# Reading an antibody interface on a bacterial nucleotidyltransferase domain

The starting design is an antibody Fv that sits against a helical face of a bacterial polymerase beta nucleotidyltransferase domain-containing protein. Nothing here has been tested at the bench: the structures and all changes in binding come from a computer model.

Target sequence: MNKMEYRSVWDERKEEERQRRKSAIEKAELVAKVLKDKYHAKETILFGSLVSRPDFLWCGTDIDLLVKGLNSKKYFKILAEVSALAHPFQIDLIPFEKAMSPIKKRALKEGLRI

Starting design: VH: DVQLQESGPSLVKPSQTLSLTCSVTGDSITDDKWSWIRKFPGNRLEYMGYVSYRGDTYYNPSLKSRISITRDTSKNQYYLDLNSVTTEDTATYYCANYALEYWGQGTLVTVSA VL: DIVLTQSPATLSVTPGNSVSLSCRASQSVGLSLHWYQQKSHESPRLLIKYAEVLDSGIPSRFSGSGSGTDFTLSINSVETEDFGMYFCQQNYDKLVTFGGGTKLEIK

Predicted structure:
Amino acid sequence: MNKMEYRSVWDERKEEERQRRKSAIEKAELVAKVLKDKYHAKETILFGSLVSRPDFLWCGTDIDLLVKGLNSKKYFKILAEVSALAHPFQIDLIPFEKAMSPIKKRALKEGLRI
Amino acid sequence: DVQLQESGPSLVKPSQTLSLTCSVTGDSITDDKWSWIRKFPGNRLEYMGYVSYRGDTYYNPSLKSRISITRDTSKNQYYLDLNSVTTEDTATYYCANYALEYWGQGTLVTVSA
Amino acid sequence: DIVLTQSPATLSVTPGNSVSLSCRASQSVGLSLHWYQQKSHESPRLLIKYAEVLDSGIPSRFSGSGSGTDFTLSINSVETEDFGMYFCQQNYDKLVTFGGGTKLEIK
């Protein structure tokens, strides 16, 4: 494999990663819309590896959402539905009202309101 | 199991107000937004608007001067009032939740002199 | 208003054959496009939500695809109970709109 073939394969892999990230953000935006429209969530914040993790630490989920005003009685029903919408990406749905203070602080500082 | 049922008159005279009731069972109307939709002769569907638990409403701009959607949480019902009807308002009227997952069976309302 | 244009207006098919129905939006609706079936004298029934997700209890012969402006509902091996009207619906915008429908009828 010559240098031009190596560069071409590397460029294709970079393009695939960029398209995967774009698709994950699209699914996150869909999930946010459903949470607001159907489940009356007040605010949704995308954080984690899609937004603030470019370097070397890995997260177990593709999409991390901090959600204000989520009905805790329906949490598992909501999680099941939004997980189906987010397929093939894994989603972590974190109620703002129950989130640990470091998670809130990081999401509010670095997250993208969607 | 959420179930919706429309009720009201099947015949309304021009210039009068069309008034319909949607009765909801299997869920509290305080847990969702609730919609009205109509289907004209010729299979054209039109979204009319919704009412929320807090009483917030949204109306299709084409209807906004004539439409009112209200609710009574104690009866678990919500209502459609459409003022100044004409024969062009003849349609089958449906109630449904906001996400349009659960629909009533529909009620045909004919506007005729 | 976001206009949804469905084609064809009528589709005649022999049971057992497969079909595809088209819905085109006048502007992007992302994935917020849904498909309904309505048989004679019945209320609309949700088939596909958010372009590609089957609603509970819908047979696997139904599938949806697309994003943005171009969407397709596919029925693999049409059965006699599938005949009726099919509508697309968008809720990307606050004003919900529906397509004009495709009538699926026996050939």

Residues are numbered sequentially along each chain, without an antibody numbering scheme. Light-chain L31 rests on target E26, K27 and L30, while light-chain Y50 covers a hydrophobic patch of target L30, V34 and L85. Light-chain E52 forms a salt bridge with target K27, and light-chain N91 and Y92 make backbone hydrogen bonds to target K33.

Heavy-chain K33 lies against target H40, and heavy-chain Y98 against target D37. Heavy-chain E101 pairs with target K38, close to the like charge of target E81. Each trial makes one or more swaps in the template, meaning the best design so far.

## The light-chain loops and their neighbours

Trial 1 makes the light-chain swap E52D, and predicted affinity decreases. In the template, this CDR-L2 glutamate reaches target K27. Aspartate keeps the charge but is one methylene shorter, so it may fall short of the lysine. The variant has no reliable pose in which to check this, and the template stays.

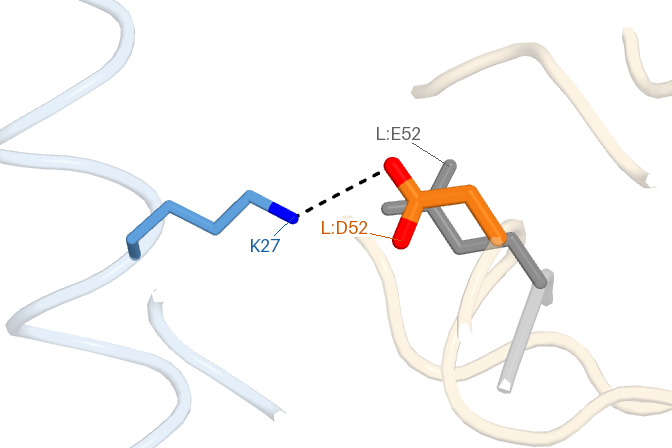
Light-chain E52D beside target K27, with the old side chain in gray, the new one in orange and target residues in blue. Dashes in these pictures mark polar contacts in a single prediction; some don't hold up in repeat predictions, and the text doesn't count them.

Trial 2 tries light-chain G30S, which is expected to enhance affinity. The CDR-L1 glycine has no lasting contact with the target, and the serine only grazes target E26. So small a contact explains little, though serine may also steady the loop by restricting its backbone. The swap enters the template.

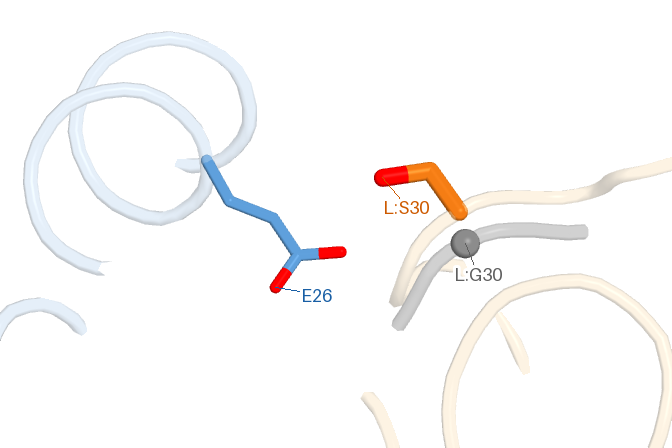
Light-chain G30S beside target E26.

Trial 3 combines heavy-chain Y98M with light-chain L31F and Y92T, and the predicted effect is strongly negative. All three positions touch the target in the template, at D37, around L30 and at K33 respectively. The swaps remove two aromatic rings and put a bulkier group in place of the leucine. The model cannot place the variant with confidence, and no single swap can be blamed. None is kept.

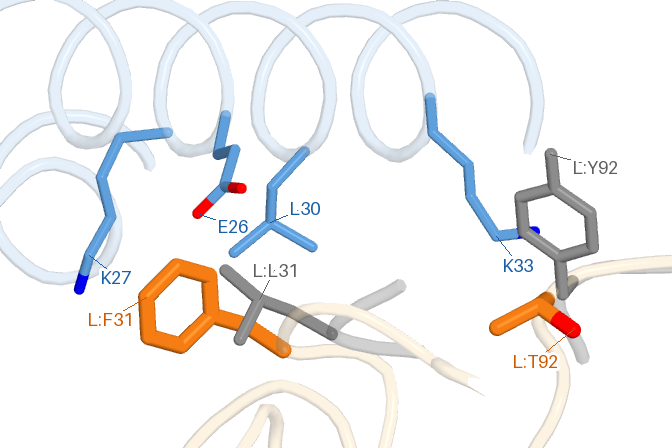
Light-chain L31F and Y92T with target E26, K27, L30 and K33.

## The heavy-chain loops and the helix they approach

In trial 4, heavy-chain R54E and Y98W go in together, and the modelled interaction gets stronger. The CDR-H3 tyrosine touches only target D37, whereas the broader tryptophan extends over target K38 too. Aromatic rings suit the long aliphatic stem of lysine, so this is a plausible source of the gain. Position 54 makes no persistent contact either way, though an acid may suit this lysine-rich surface. Both swaps carry forward, despite the loss of the hydrogen bond from light-chain N91 to target K33.

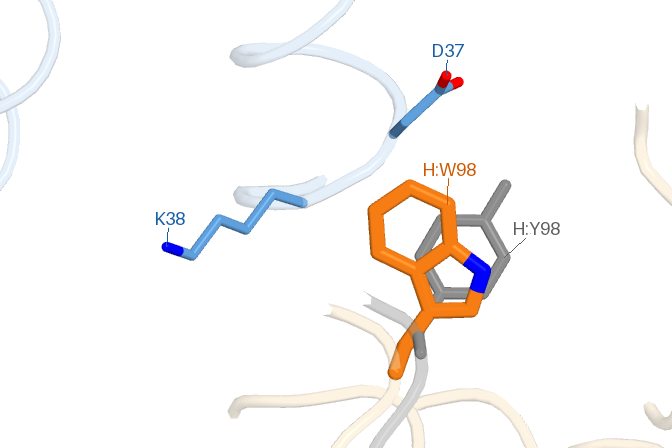
Heavy-chain Y98W with target D37 and K38.

Trial 5 pairs heavy-chain E101L with light-chain L31Y. Predicted affinity decreases sharply. Leucine cannot supply the salt bridge that E101 makes with target K38, and tyrosine may crowd the spot where L31 meets target E26 and L30. Either could be responsible, and with no dependable pose both remain inferences. The template is unchanged.

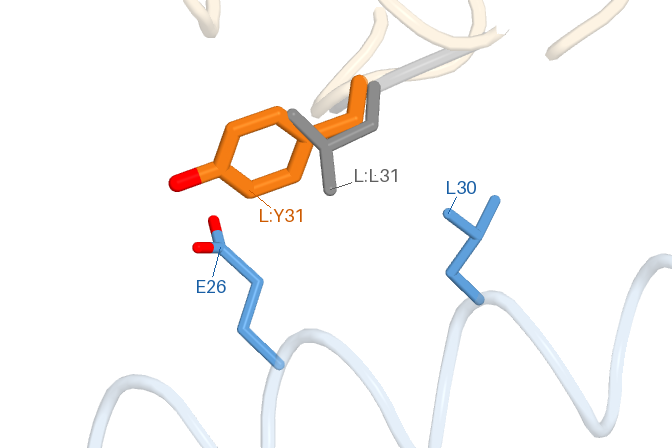
Light-chain L31Y near target E26 and L30, with the variant laid onto the template's pose.

Trial 6 brings heavy-chain D32Y and Y53D together with light-chain L31A, a set expected to reduce affinity greatly. Heavy-chain Y32 gains a hydrogen bond to target K74, and nearby D31 forms a salt bridge with it. Heavy-chain D53 keeps the tyrosine's contact with target H40 and adds a hydrogen bond. However, the small alanine loses the leucine's hold on target E26 and L30, and light-chain V53 leaves target L85. The new polar contacts apparently cannot repay the lost packing, and the set is dropped.

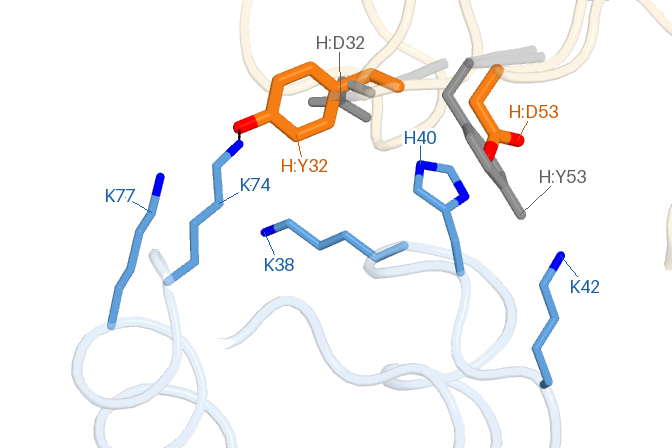
Heavy-chain Y53D and D32Y with target residues including H40 and K74.

With heavy-chain D32G, K33N and W98Y in trial 7, the modelled interaction gets much weaker. In the template, heavy-chain K33 donates a hydrogen bond to the backbone of target D37. The shorter asparagine only brushes target D37 and H40, and the new glycine hardly reaches H40. Tyrosine at 98 gives up target K38, although the light-chain N91 hydrogen bond returns. Looser contact around target D37 and K38 probably accounts for the loss, and the template stands.

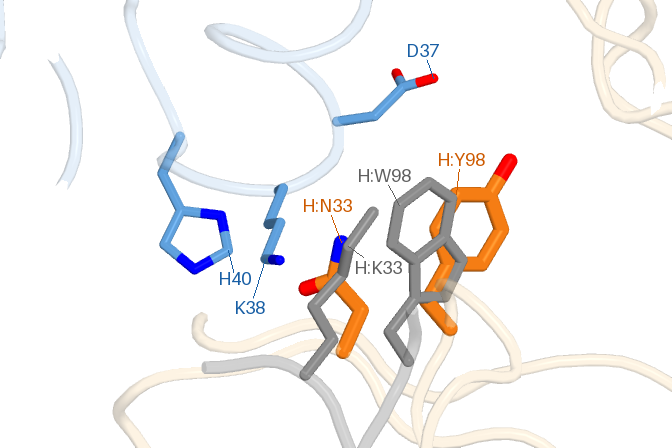
Heavy-chain W98Y and K33N with target D37, K38 and H40.

Trial 8 introduces heavy-chain Y53W with light-chain D55E and V96I, and predicted affinity increases. The CDR-H2 tyrosine lies on target H40, while the larger tryptophan spans both H40 and D37. Next door, heavy-chain E54 now hydrogen-bonds to target H40, and light-chain K49 gains a salt bridge with target E81. Neither light-chain swap makes a steady contact, so tryptophan is the likeliest contributor, though this trial does not isolate it. All three join the template.

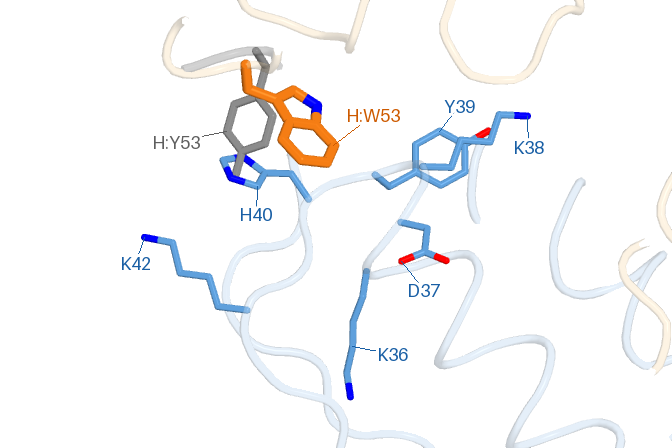
Heavy-chain Y53W beside the target segment from K36 to K42, including D37 and H40.

## The rim and centre of the contact surface

Trial 9 tests light-chain S32I, and predicted affinity is about the same. Serine skims target L30 and K33, whereas isoleucine settles against L30. Light-chain Y50, however, trades target L30 for E81, and light-chain K49 and V53 lose their contacts with target E81 and L85. Heavy-chain W53 picks up target Y39. The extra bulk seems to rearrange the interface without net benefit, so serine stays.

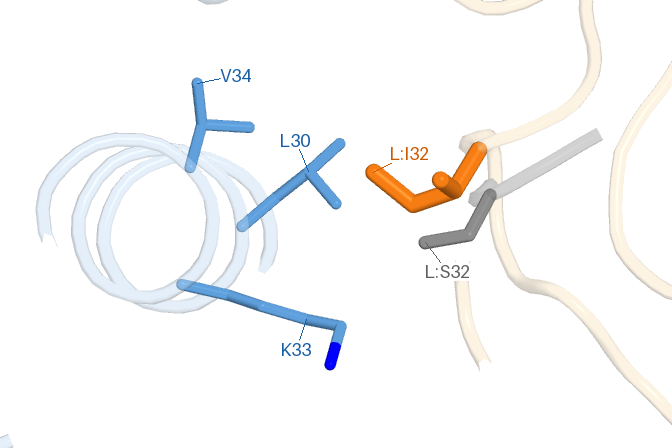
Light-chain S32I with target L30, K33 and V34.

For trial 10, heavy-chain D31E plus E101L, the predicted effect is negative. The longer acid at 31 turns a glancing contact into a salt bridge with target K74. Leucine at 101 removes the charge near target E81, but also the salt bridge with target K38. Heavy-chain W98 and A99 lose K38 as well, and light-chain K49 parts from E81. This suggests that E101 holds the target lysine where its neighbours can pack against it. Neither swap is kept.

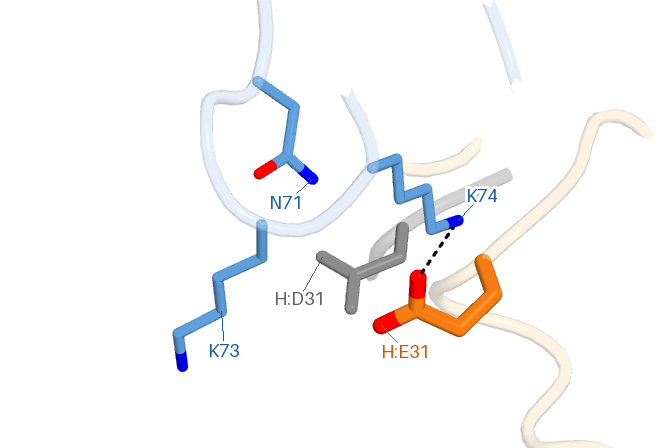
Heavy-chain D31E with target N71, K73 and K74.

Trial 11 makes heavy-chain D27Y and E54Q, and the modelled interaction gets weaker. Tyrosine forms a hydrogen bond with target K74, which the aspartate scarcely touches. Glutamine is about the size of glutamate but uncharged, and it does not keep the hydrogen bond to target H40. Heavy-chain W53 also slips off target D37. Again a gain at K74 seems too small to offset losses nearer the centre, and the template remains.

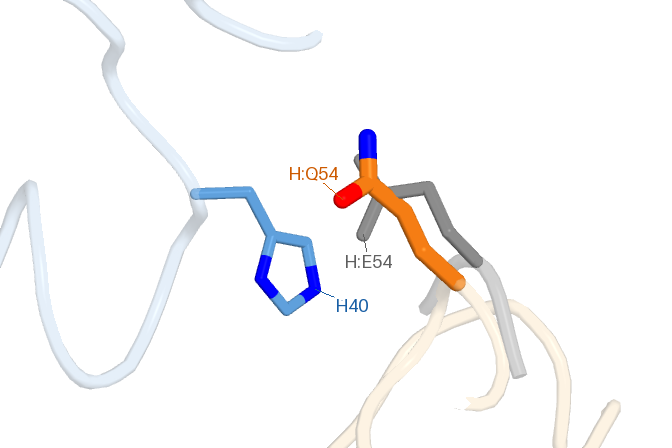
Heavy-chain E54Q beside target H40.

Trial 12 applies heavy-chain W53Y and W98Y. Predicted affinity decreases steeply. The smaller rings keep target H40 and D37 respectively, but position 53 loses D37 and position 98 loses K38. Heavy-chain K33, E54 and A99 also lose their contacts, while light-chain S67 and N91 gain hydrogen bonds to target E26 and K33. The tryptophans appear to support a whole network, and both stay.

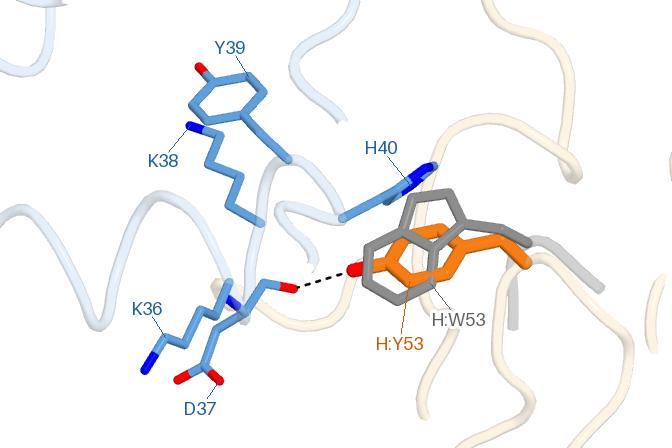
Heavy-chain W53Y with target K36 through H40.

Trial 13 joins heavy-chain E101V to light-chain S32L, and the predicted effect is heavily negative. Valine cannot pair with target K38 as glutamate does. Leucine adds bulk near target L30 and K33, although the similarly sized isoleucine is tolerated in trial 9. The lost charge is therefore the stronger suspect, but the pose is too uncertain to tell. Both swaps are discarded.

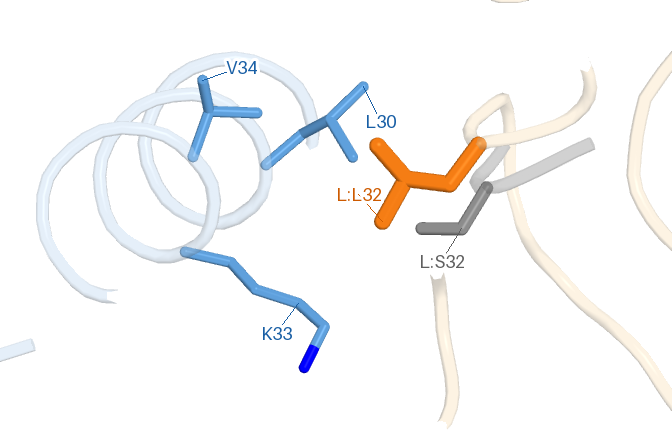
Light-chain S32L with target L30, K33 and V34.

In trial 14, heavy-chain W53Y and light-chain Y92N are expected to reduce affinity. Asparagine preserves the backbone hydrogen bond to target K33. Tyrosine at 53 stays on target H40 and bonds to the backbone of target K38, but no longer covers D37. Heavy-chain D31 gains contact with target K74, while heavy-chain E54 loses H40 and light-chain K49 loses E81. The losses around position 53 echo trial 12, though Y92N may contribute. The template holds.

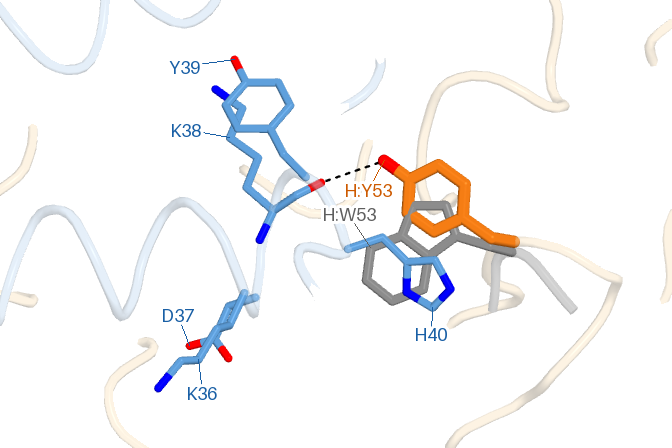
Heavy-chain W53Y against target K36, D37, K38, Y39 and H40.

Trial 15 makes light-chain K49N, and the modelled interaction is essentially unchanged. This framework lysine pairs with target E81 but also sits near the positive charge of target K38. Asparagine contacts neither, so the lost attraction and the relieved repulsion may cancel. Lysine is retained.

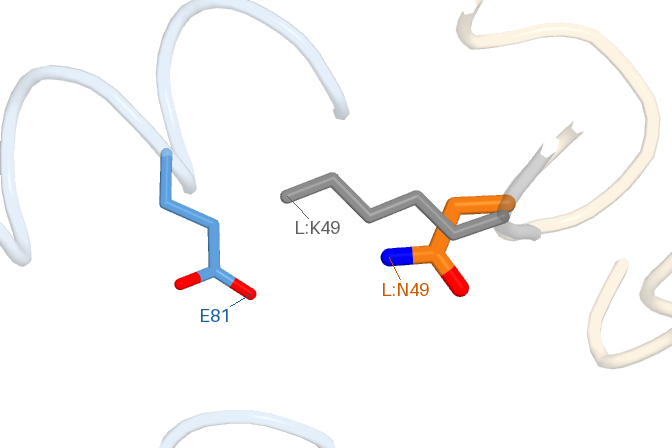
Light-chain K49N beside target E81.

## What this surface asks of a binder

The best design overall comes from trial 8. It carries heavy-chain Y53W, R54E and Y98W, and light-chain G30S, D55E and V96I. Its predicted binding is far stronger than that of the starting design, and its interface is modelled with confidence.

Final design: VH: DVQLQESGPSLVKPSQTLSLTCSVTGDSITDDKWSWIRKFPGNRLEYMGYVSWEGDTYYNPSLKSRISITRDTSKNQYYLDLNSVTTEDTATYYCANWALEYWGQGTLVTVSA VL: DIVLTQSPATLSVTPGNSVSLSCRASQSVSLSLHWYQQKSHESPRLLIKYAEVLESGIPSRFSGSGSGTDFTLSINSVETEDFGMYFCQQNYDKLITFGGGTKLEIK

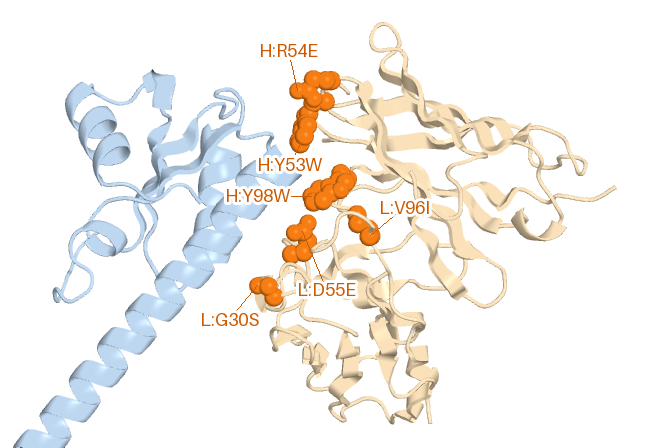
The final complex, with the target in pale blue, the binder in pale orange and side chains that differ from the start as orange spheres.

The predictions favor broad aromatic cover over target D37, K38 and H40, supplied by tryptophans at heavy-chain 53 and 98. Around them, they favor heavy-chain K33 reaching the backbone of D37, heavy-chain E54 bonding to H40, and heavy-chain E101 pairing with K38. Much of this evidence comes from combined swaps, so individual contributions remain uncertain.

On the light chain, the predictions favor a full-length glutamate at 52 for target K27, a serine over glycine at 30, and a medium-sized aliphatic residue at 31 against target L30. Light-chain Y50 and V53 cover the hydrophobic patch around target V34 and L85 in the best design, though neither is swapped.

The changes to avoid are those that accompany weaker predicted binding: smaller side chains in place of the tryptophans, hydrophobic residues at heavy-chain 101, a shorter acid at light-chain 52, and an aromatic or alanine at light-chain 31. New polar contacts with target K74 do not rescue designs that give up this central packing and charge pairing.